# Editing a minibinder against a protein adenylyltransferase

The target is a protein adenylyltransferase.

Target sequence: MLTADDILGALAEHRERIRSLGVRRIGVFGSFARGEEHEESDIDILIEFKEGGRSFDTYMDLKFFLEDLFGRRVDLVDRDAIKPALAPHILRNVRYVPGV

Starting minibinder: VLDDLVKEEFSDDPELFKEFMSDGKTFLKSVGGIEGELDDEEALQLYKQKDGISEKEAMESIKRWKKKKRARRQ

In silico complex, binder last:
Amino acid sequence: MLTADDILGALAEHRERIRSLGVRRIGVFGSFARGEEHEESDIDILIEFKEGGRSFDTYMDLKFFLEDLFGRRVDLVDRDAIKPALAPHILRNVRYVPGV
Amino acid sequence: VLDDLVKEEFSDDPELFKEFMSDGKTFLKSVGGIEGELDDEEALQLYKQKDGISEKEAMESIKRWKKKKRARRQ
Repeated sequence: MLTADDILGALAEHRERIRSLGVRRIGVFGSFARGEEHEESDIDILIEFKEGGRSFDTYMDLKFFLEDLFGRRVDLVDRDAIKPALAPHILRNVRYVPGV
Repeated sequence: VLDDLVKEEFSDDPELFKEFMSDGKTFLKSVGGIEGELDDEEALQLYKQKDGISEKEAMESIKRWKKKKRARRQ
């Protein structure tokens, strides 16, 4: 069964590809970060884009790449789009890929 | 005008149109901070405004998405 450690390891392995899509930092949150995932859990990924790196194209390319990589649905959330009132809830358990 | 171009682009595959609108709305919520439900027309207007792109650039982006999405379905 896929785990948060598996996800973080795969993201780190593909770090240069991910950075080429305009990403400055990437991490896992949600059920995987809390250890509450099950076999069909969606993967919640938190993203910080480089200045000027965010677009529909880069967002979708990254989403498709990650869904192919993990074989399941990936939900990408831009850190900058999180409302301040929700940020502590989401960020409490986020696990970032080292060496950004 | 963008609405019409998008509807024509997907006229041969209504299910793919639904997928595109779903992905577009997800993008707007995930990067634009948009709350609540968006109808299709609202989403298309916001999509163009949010990226700050021309109508031609928007259609090129949509065609690229369509090609990738079809390849992944089949």

Nothing here is measured at the bench: the structures and the effects on binding are all computational predictions.

Round 1. What does G24L do to predicted affinity? Result: It raises it, and this variant becomes the current lead. Glycine, in the binder's second helix, hardly reaches target F56, whereas leucine rests against the ring. Binder D23 also gains contact with F56, while binder S30 loses its hold on target Y59 and L76. Covering more of an aromatic ring with a nonpolar side chain plausibly outweighs that loss.

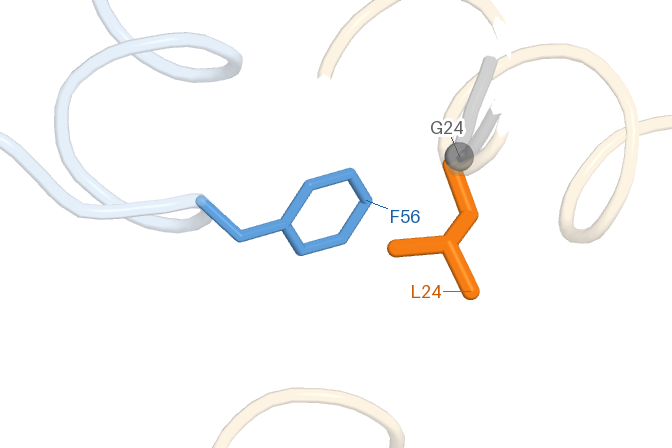
G24L beside target F56, with the old side chain in gray, the new one in orange and the target in blue. The close-ups each come from a single predicted structure, whose polar contacts are dashed; the text goes by what most predictions agree on, which may be fewer bonds.

Round 2. Where does V1S/V31A land relative to the current lead? Result: Above it in the predictions, so both edits carry forward. Binder position 1 has no lasting target contact either way. In helix 2, alanine keeps valine's contacts with target R54 and Y59 but lets go of D78, and binder S30 settles back against Y59. A smaller side chain may help the helix sit closer, though neither edit can take sole credit.

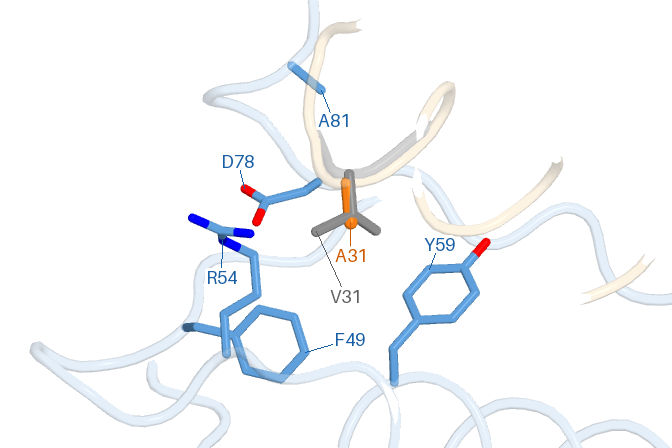
V31A among target F49, R54, Y59, D78 and A81.

Round 3. Would G32Y be expected to make binding worse or better? Result: Better, and it joins the current lead. The glycine at this end of binder helix 2 only grazes target R54 and A81. Tyrosine lies against R54, and the gain may come from the broad surface an aromatic ring offers to arginine's long chain and flat, charged tip.

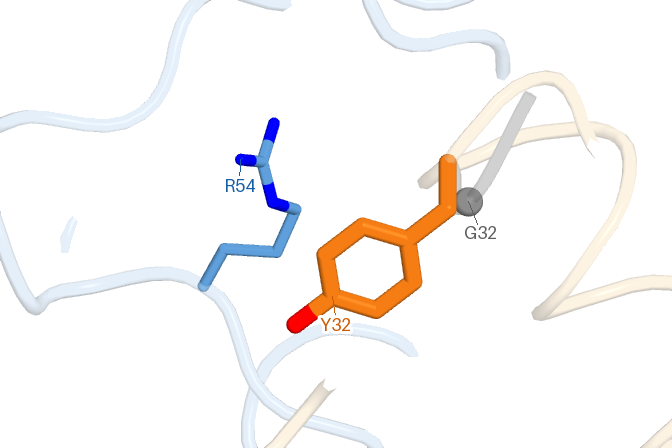
G32Y next to target R54.

Round 4. What does K68L do to modelled affinity? Result: It leaves it about the same, and the current lead stands. Lysine, in binder helix 4, forms a salt bridge with target D61 and leans on target F64; leucine only brushes them. The bridge from binder R64 to target D57 goes too. These charge pairs seem to add little overall, perhaps because water competes for them.

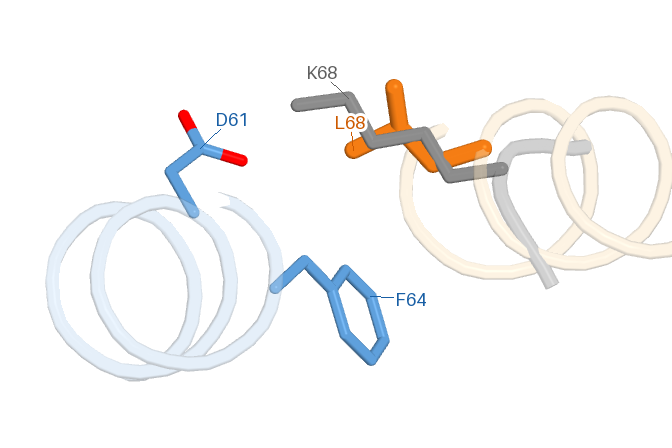
K68L with target D61 and F64.

Round 5. Where does A31V/Y47L rank against the current lead? Result: On par in the predictions, so neither edit is kept. Valine touches target R54 and Y59 as alanine does, but without the backbone hydrogen bond to R54. In binder helix 3, leucine takes over tyrosine's contact with target F56. Both swaps may be tolerated, or one may offset the other.

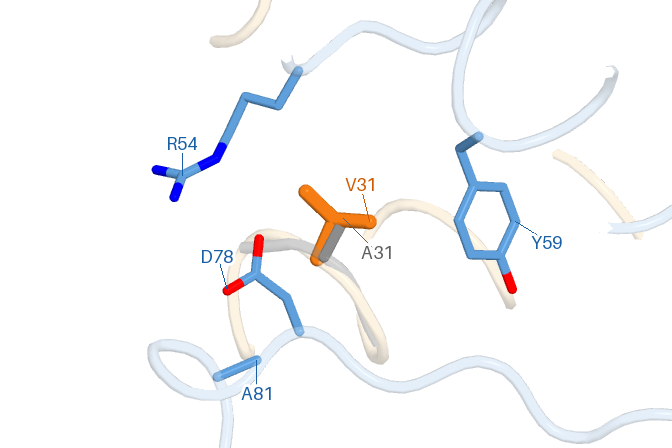
A31V near target R54, Y59, D78 and A81.

Round 6. Would D51Q/R64K make predicted binding worse or better? Result: Worse. Glutamine, in binder helix 3, preserves aspartate's contact with target S55 and its hydrogen bond to the F56 backbone. In helix 4, lysine gives up arginine's salt bridges to target D57 and D61. Elsewhere, binder S30 gains hydrogen bonds, while binder A31 and E35 lose close contact with target Y59 and K83, respectively. This round alone cannot divide the blame.

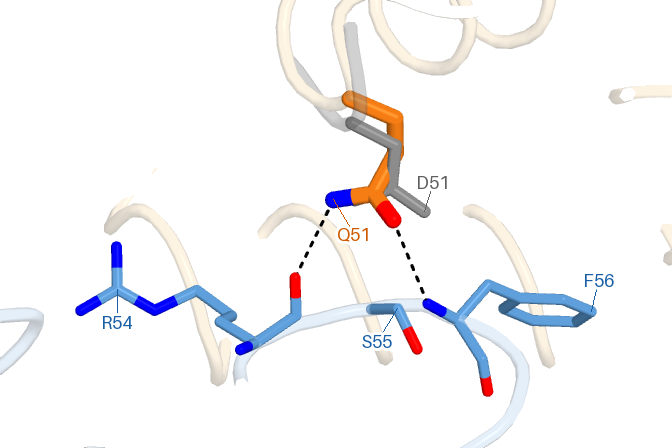
D51Q alongside target R54, S55 and F56.

Round 7. How does F27L affect computed affinity? Result: It reduces it sharply. Phenylalanine, in binder helix 2, nestles against target S55, F56 and Y59. Leucine reaches the aromatic residues but misses S55, and binder S30 and A31 slip off the side chains of target Y59 and R54, respectively. Being nonpolar is apparently not enough here; the site seems to suit a broad, flat ring.

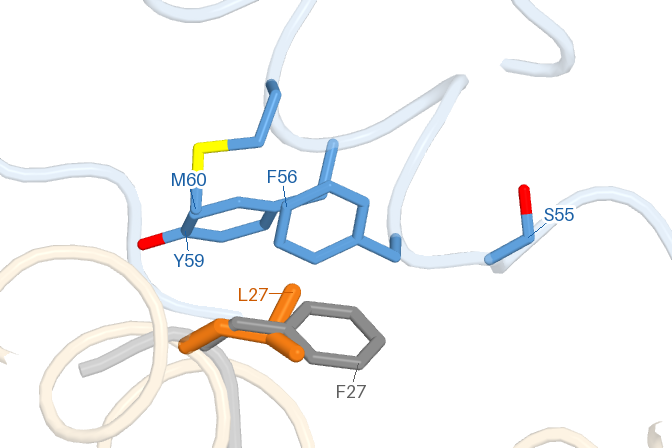
F27L among target S55, F56, Y59 and M60.

Round 8. Where does F27I/E35V fall relative to the current lead? Result: Far below it in predicted binding. Isoleucine repeats leucine's pattern, keeping target F56 and Y59, losing S55 and loosening binder S30 and A31. In the loop after helix 2, valine abandons glutamate's salt bridge and contact with target K83. Given round 7, the missing ring could account for the drop, so the cost of E35V is unclear.

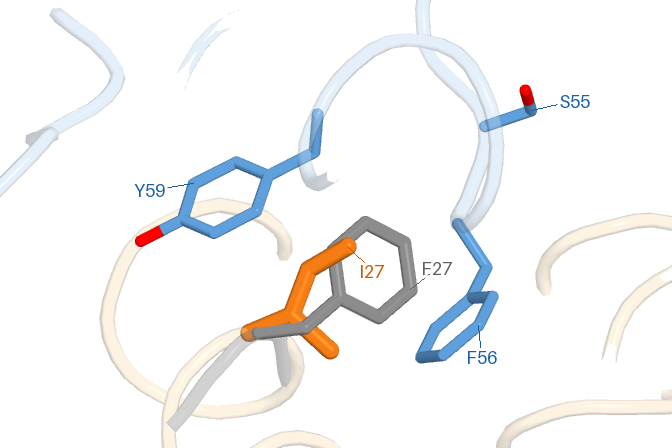
F27I with target S55, F56 and Y59.

Round 9. Would Y32F leave the binder worse or better at its job? Result: Worse, by prediction. Both rings rest on target R54 from binder helix 2, but with phenylalanine, binder A31 loses contact with target Y59. Tyrosine's hydroxyl appears to matter, although it makes no steady hydrogen bond to the target in the current lead, and the contacts do not reveal its role.

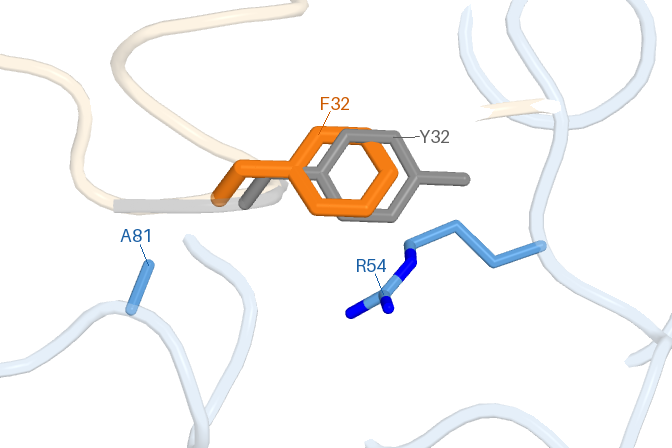
Y32F beside target R54 and A81.

Round 10. What does R64F do to predicted affinity? Result: It leaves it essentially alone, and arginine stays. The salt bridges from this helix 4 position to target D57 and D61 vanish, and the new ring only skims D61. As in round 4, pairing charges with this acidic stretch of the target looks dispensable.

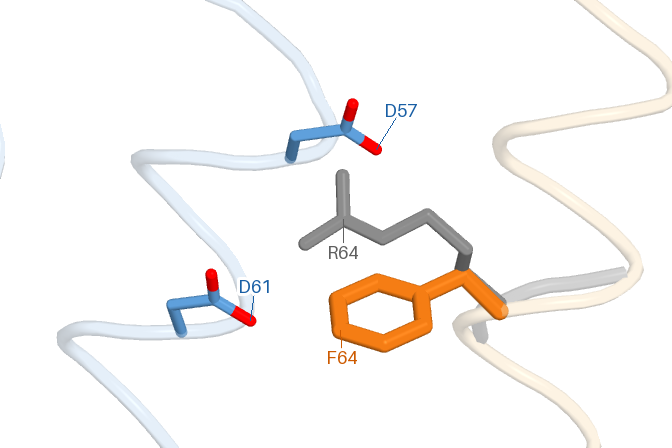
R64F near target D57 and D61.

Round 11. Where does L24Y land against the current lead? Result: Far below it in the predictions. Tyrosine meets target F56 from binder helix 2 just as leucine does, while binder A31 parts from target Y59. That modest change hardly explains so large a drop. Since leucine also beats glycine, one reading is that the space fits a medium nonpolar side chain but not a bulky ring with a polar tip.

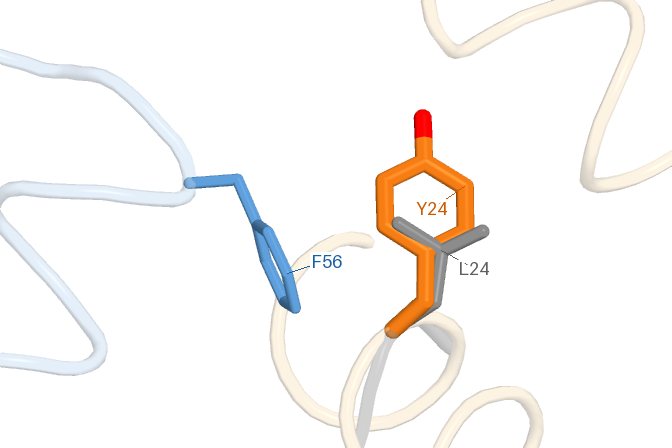
L24Y next to target F56.

Round 12. Would K63R make modelled binding worse or better? Result: Neither, so the current lead is unchanged. Binder position 63, in helix 4, makes no sustained contact with the target as lysine or as arginine. The swap also preserves the positive charge, so the target probably sees much the same surface.

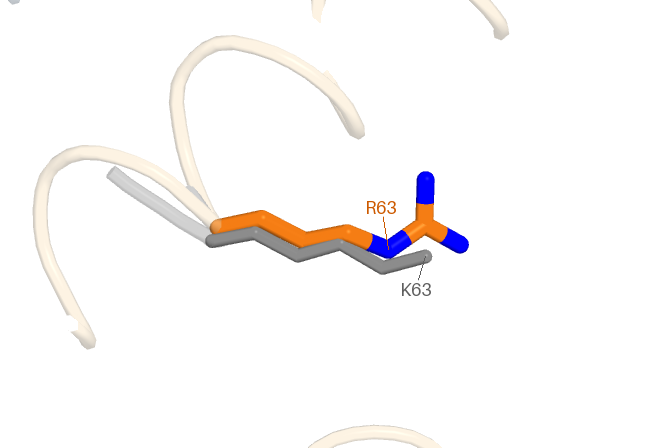
K63R on the binder, with no target residue close enough to be drawn.

Round 13. What does D23W/K69W do to computed affinity? Result: It reduces it. In binder helix 2, W23 keeps aspartate's contact with target M60 and extends to target F64, which position 69 in helix 4 touches before and after. Binder W65 gains contacts with target D57 and D61, but binder R72 loses its hydrogen bond to the target F64 backbone. The large rings may crowd this patch, though either edit could be responsible.

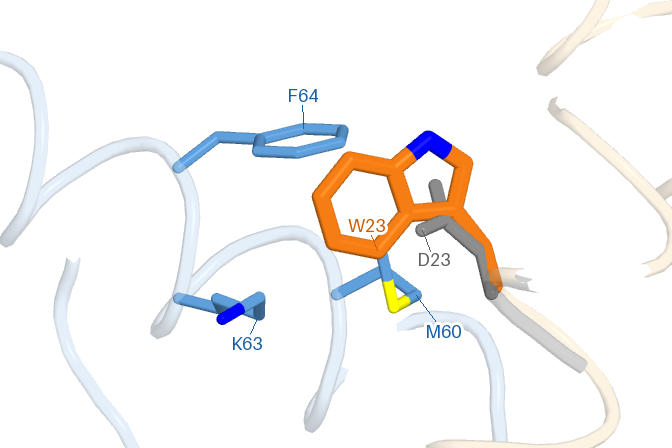
D23W with target M60, K63 and F64.

Round 14. Where does D23M/G33L stand relative to the current lead? Result: Far below it in predicted binding. Methionine spreads from target M60 onto F56, Y59 and K63, and the loop leucine presses on target A81, which glycine scarcely reaches. Meanwhile, binder S30 leaves target Y59, and the backbone hydrogen bonds from binder S30 and A31 to target D78 and R54 break. Either edit may displace the end of helix 2, where glycine's flexibility could help the chain turn.

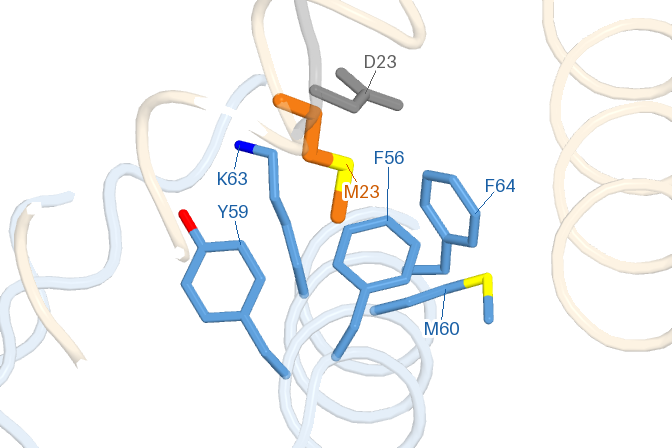
D23M among target F56, Y59, M60, K63 and F64.

Round 15. Would F27Y be expected to make binding worse or better? Result: Worse. Tyrosine retains the helix 2 ring's contacts with target S55, F56 and Y59, reaches R54 and hydrogen bonds to the F56 backbone. Binder S30 and Y32 gain hydrogen bonds too, but binder A31 loses target Y59 and binder D51 loses target S55. The new bonds may not repay the cost of burying a hydroxyl and nudging its neighbors.

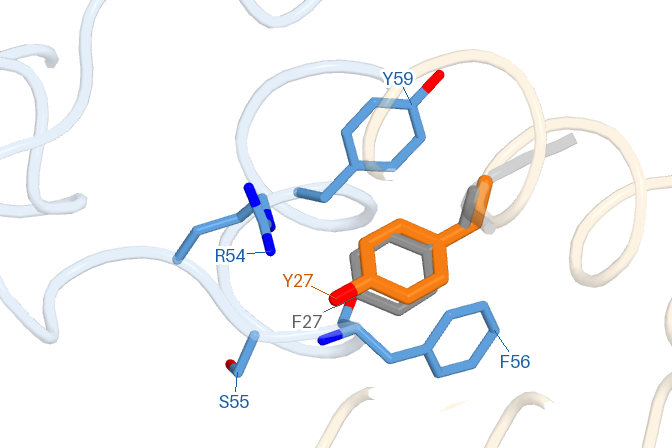
F27Y beside target R54, S55, F56 and Y59.

Round 16. How does A31K change predicted affinity? Result: It lowers it greatly. Lysine still touches target R54 and hydrogen bonds to its backbone, but loses target Y59. Its helix 2 neighbors suffer as well: binder S30 separates from target Y59 and D78, and binder Y32 from R54. A long, positive side chain is probably a poor fit in a tight spot beside an arginine.

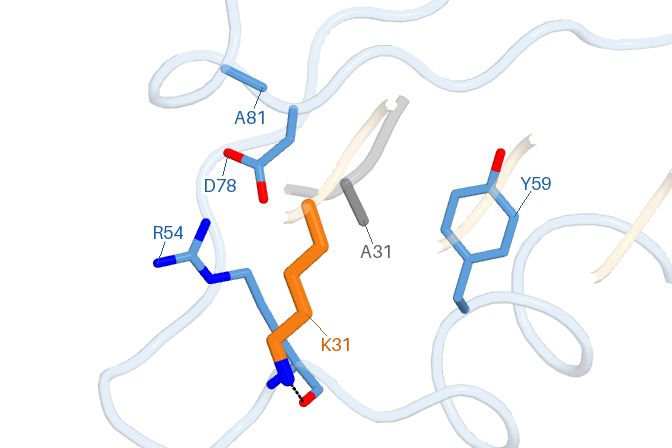
A31K near target R54, Y59, D78 and A81.

Round 17. Where does D51Q alone land relative to the current lead? Result: Below it in the predictions. Glutamine stays against target S55, but this time the hydrogen bond from helix 3 to the target F56 backbone is lost, along with binder A31's bond to target R54 and contact with Y59. Round 6 also falls short with the F56 bond intact, so aspartate's shorter reach or negative charge may be what counts.

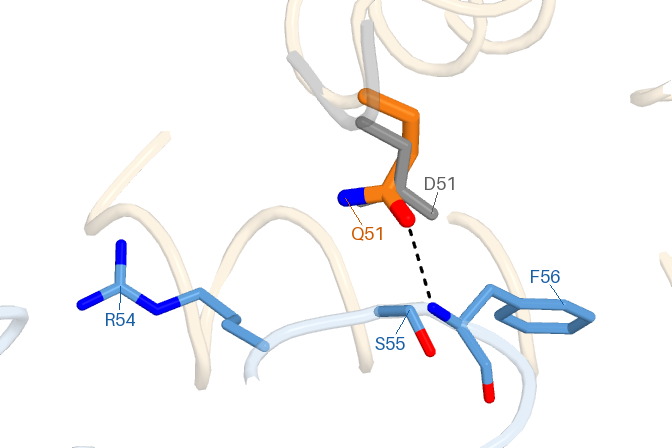
D51Q with target R54, S55 and F56.

Round 18. Would T26Y/A31Y make computed binding worse or better? Result: Much worse. Both edits lie in binder helix 2. Where threonine just grazes target Y59, Y26 leans on it and hydrogen bonds to target D75. Y31 adds target I47, F49 and D78 to alanine's partners but drops the backbone hydrogen bond to target R54. Excess bulk at position 31 would agree with round 16, though T26Y may share the blame.

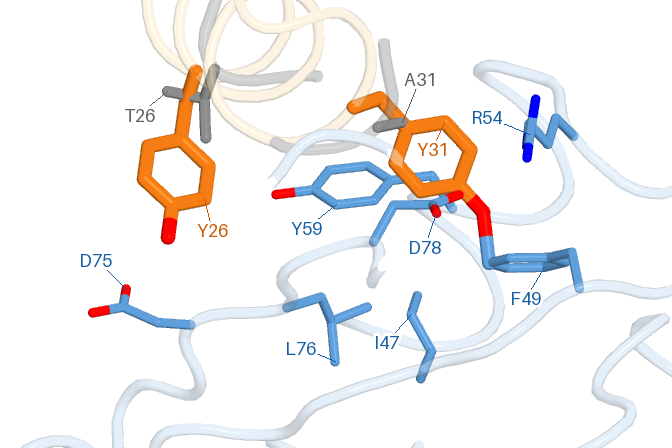
T26Y and A31Y among target I47, F49, R54, Y59, D75 and D78.

Round 19. What does F27Y/S30Y do to predicted affinity? Result: It leaves it about level, and neither edit is adopted. In binder helix 2, Y27 again keeps the ring's contacts and bonds to the target F56 backbone. Y30 trades target Y59 for D75 and V77 while holding its backbone bond to D78, and binder A31 no longer nestles against target R54 or Y59. Because F27Y alone does worse, S30Y seems to compensate in this pairing.

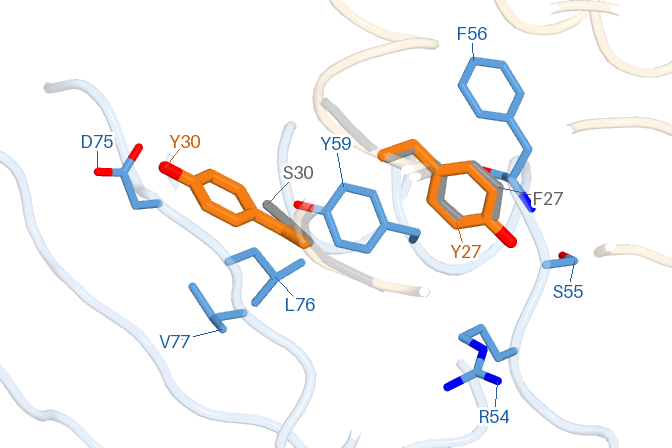
F27Y and S30Y with target S55, F56, Y59, D75 and V77.

The best design overall is the lead from round 3. It carries V1S/G24L/V31A/G32Y, has a confidently modelled interface and is predicted to bind far better than the start.

Final sequence: SLDDLVKEEFSDDPELFKEFMSDLKTFLKSAYGIEGELDDEEALQLYKQKDGISEKEAMESIKRWKKKKRARRQ

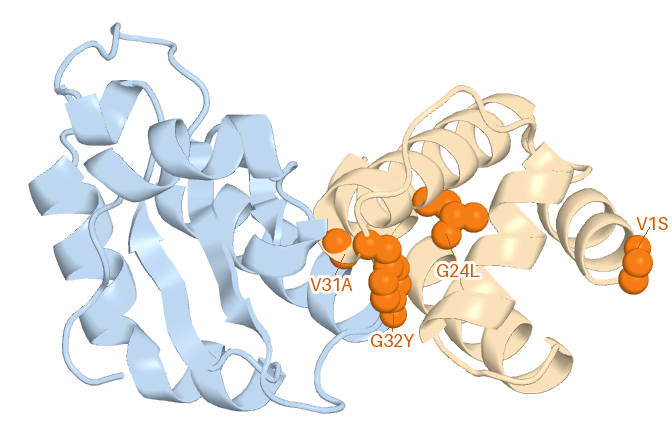
The whole final complex, with the target in pale blue, the binder in pale orange and side chains that differ from the start as orange spheres.

So what does this target want from a binder? The predictions favor a closely fitted helix 2 lying across target R54, S55, F56 and Y59. Binder position 27 does best with phenylalanine: leucine costs a great deal, and tyrosine on its own also loses ground. Position 24 favors leucine against target F56, over both glycine and tyrosine. Position 31 favors a small side chain, alanine or perhaps valine, and position 32 favors tyrosine against target R54. In helix 3, aspartate is preferred to glutamine at position 51, beside target S55 and the F56 backbone.

Around that center, the modelled interface has binder F20, Y47 and W65 gathered at target F56, binder S30 bonded backbone to backbone with target D78, and salt bridges from binder E35 to target K83 and from binder R72 to target E67 and D68. None of these binder residues is edited alone, so their individual worth is uncertain. Binder R64 and K68 look more forgiving, since each can give up its salt bridges with little predicted change.

The predictions argue against removing the ring at binder position 27, putting tyrosine at 24 or placing a long or bulky residue at 31. They also disfavor both paired edits that put a larger nonpolar side chain at 23. Several of these variants touch more of the target and still rank lower, so favor side chains that fit the available space and leave the contacts of binder positions 30 to 32 undisturbed.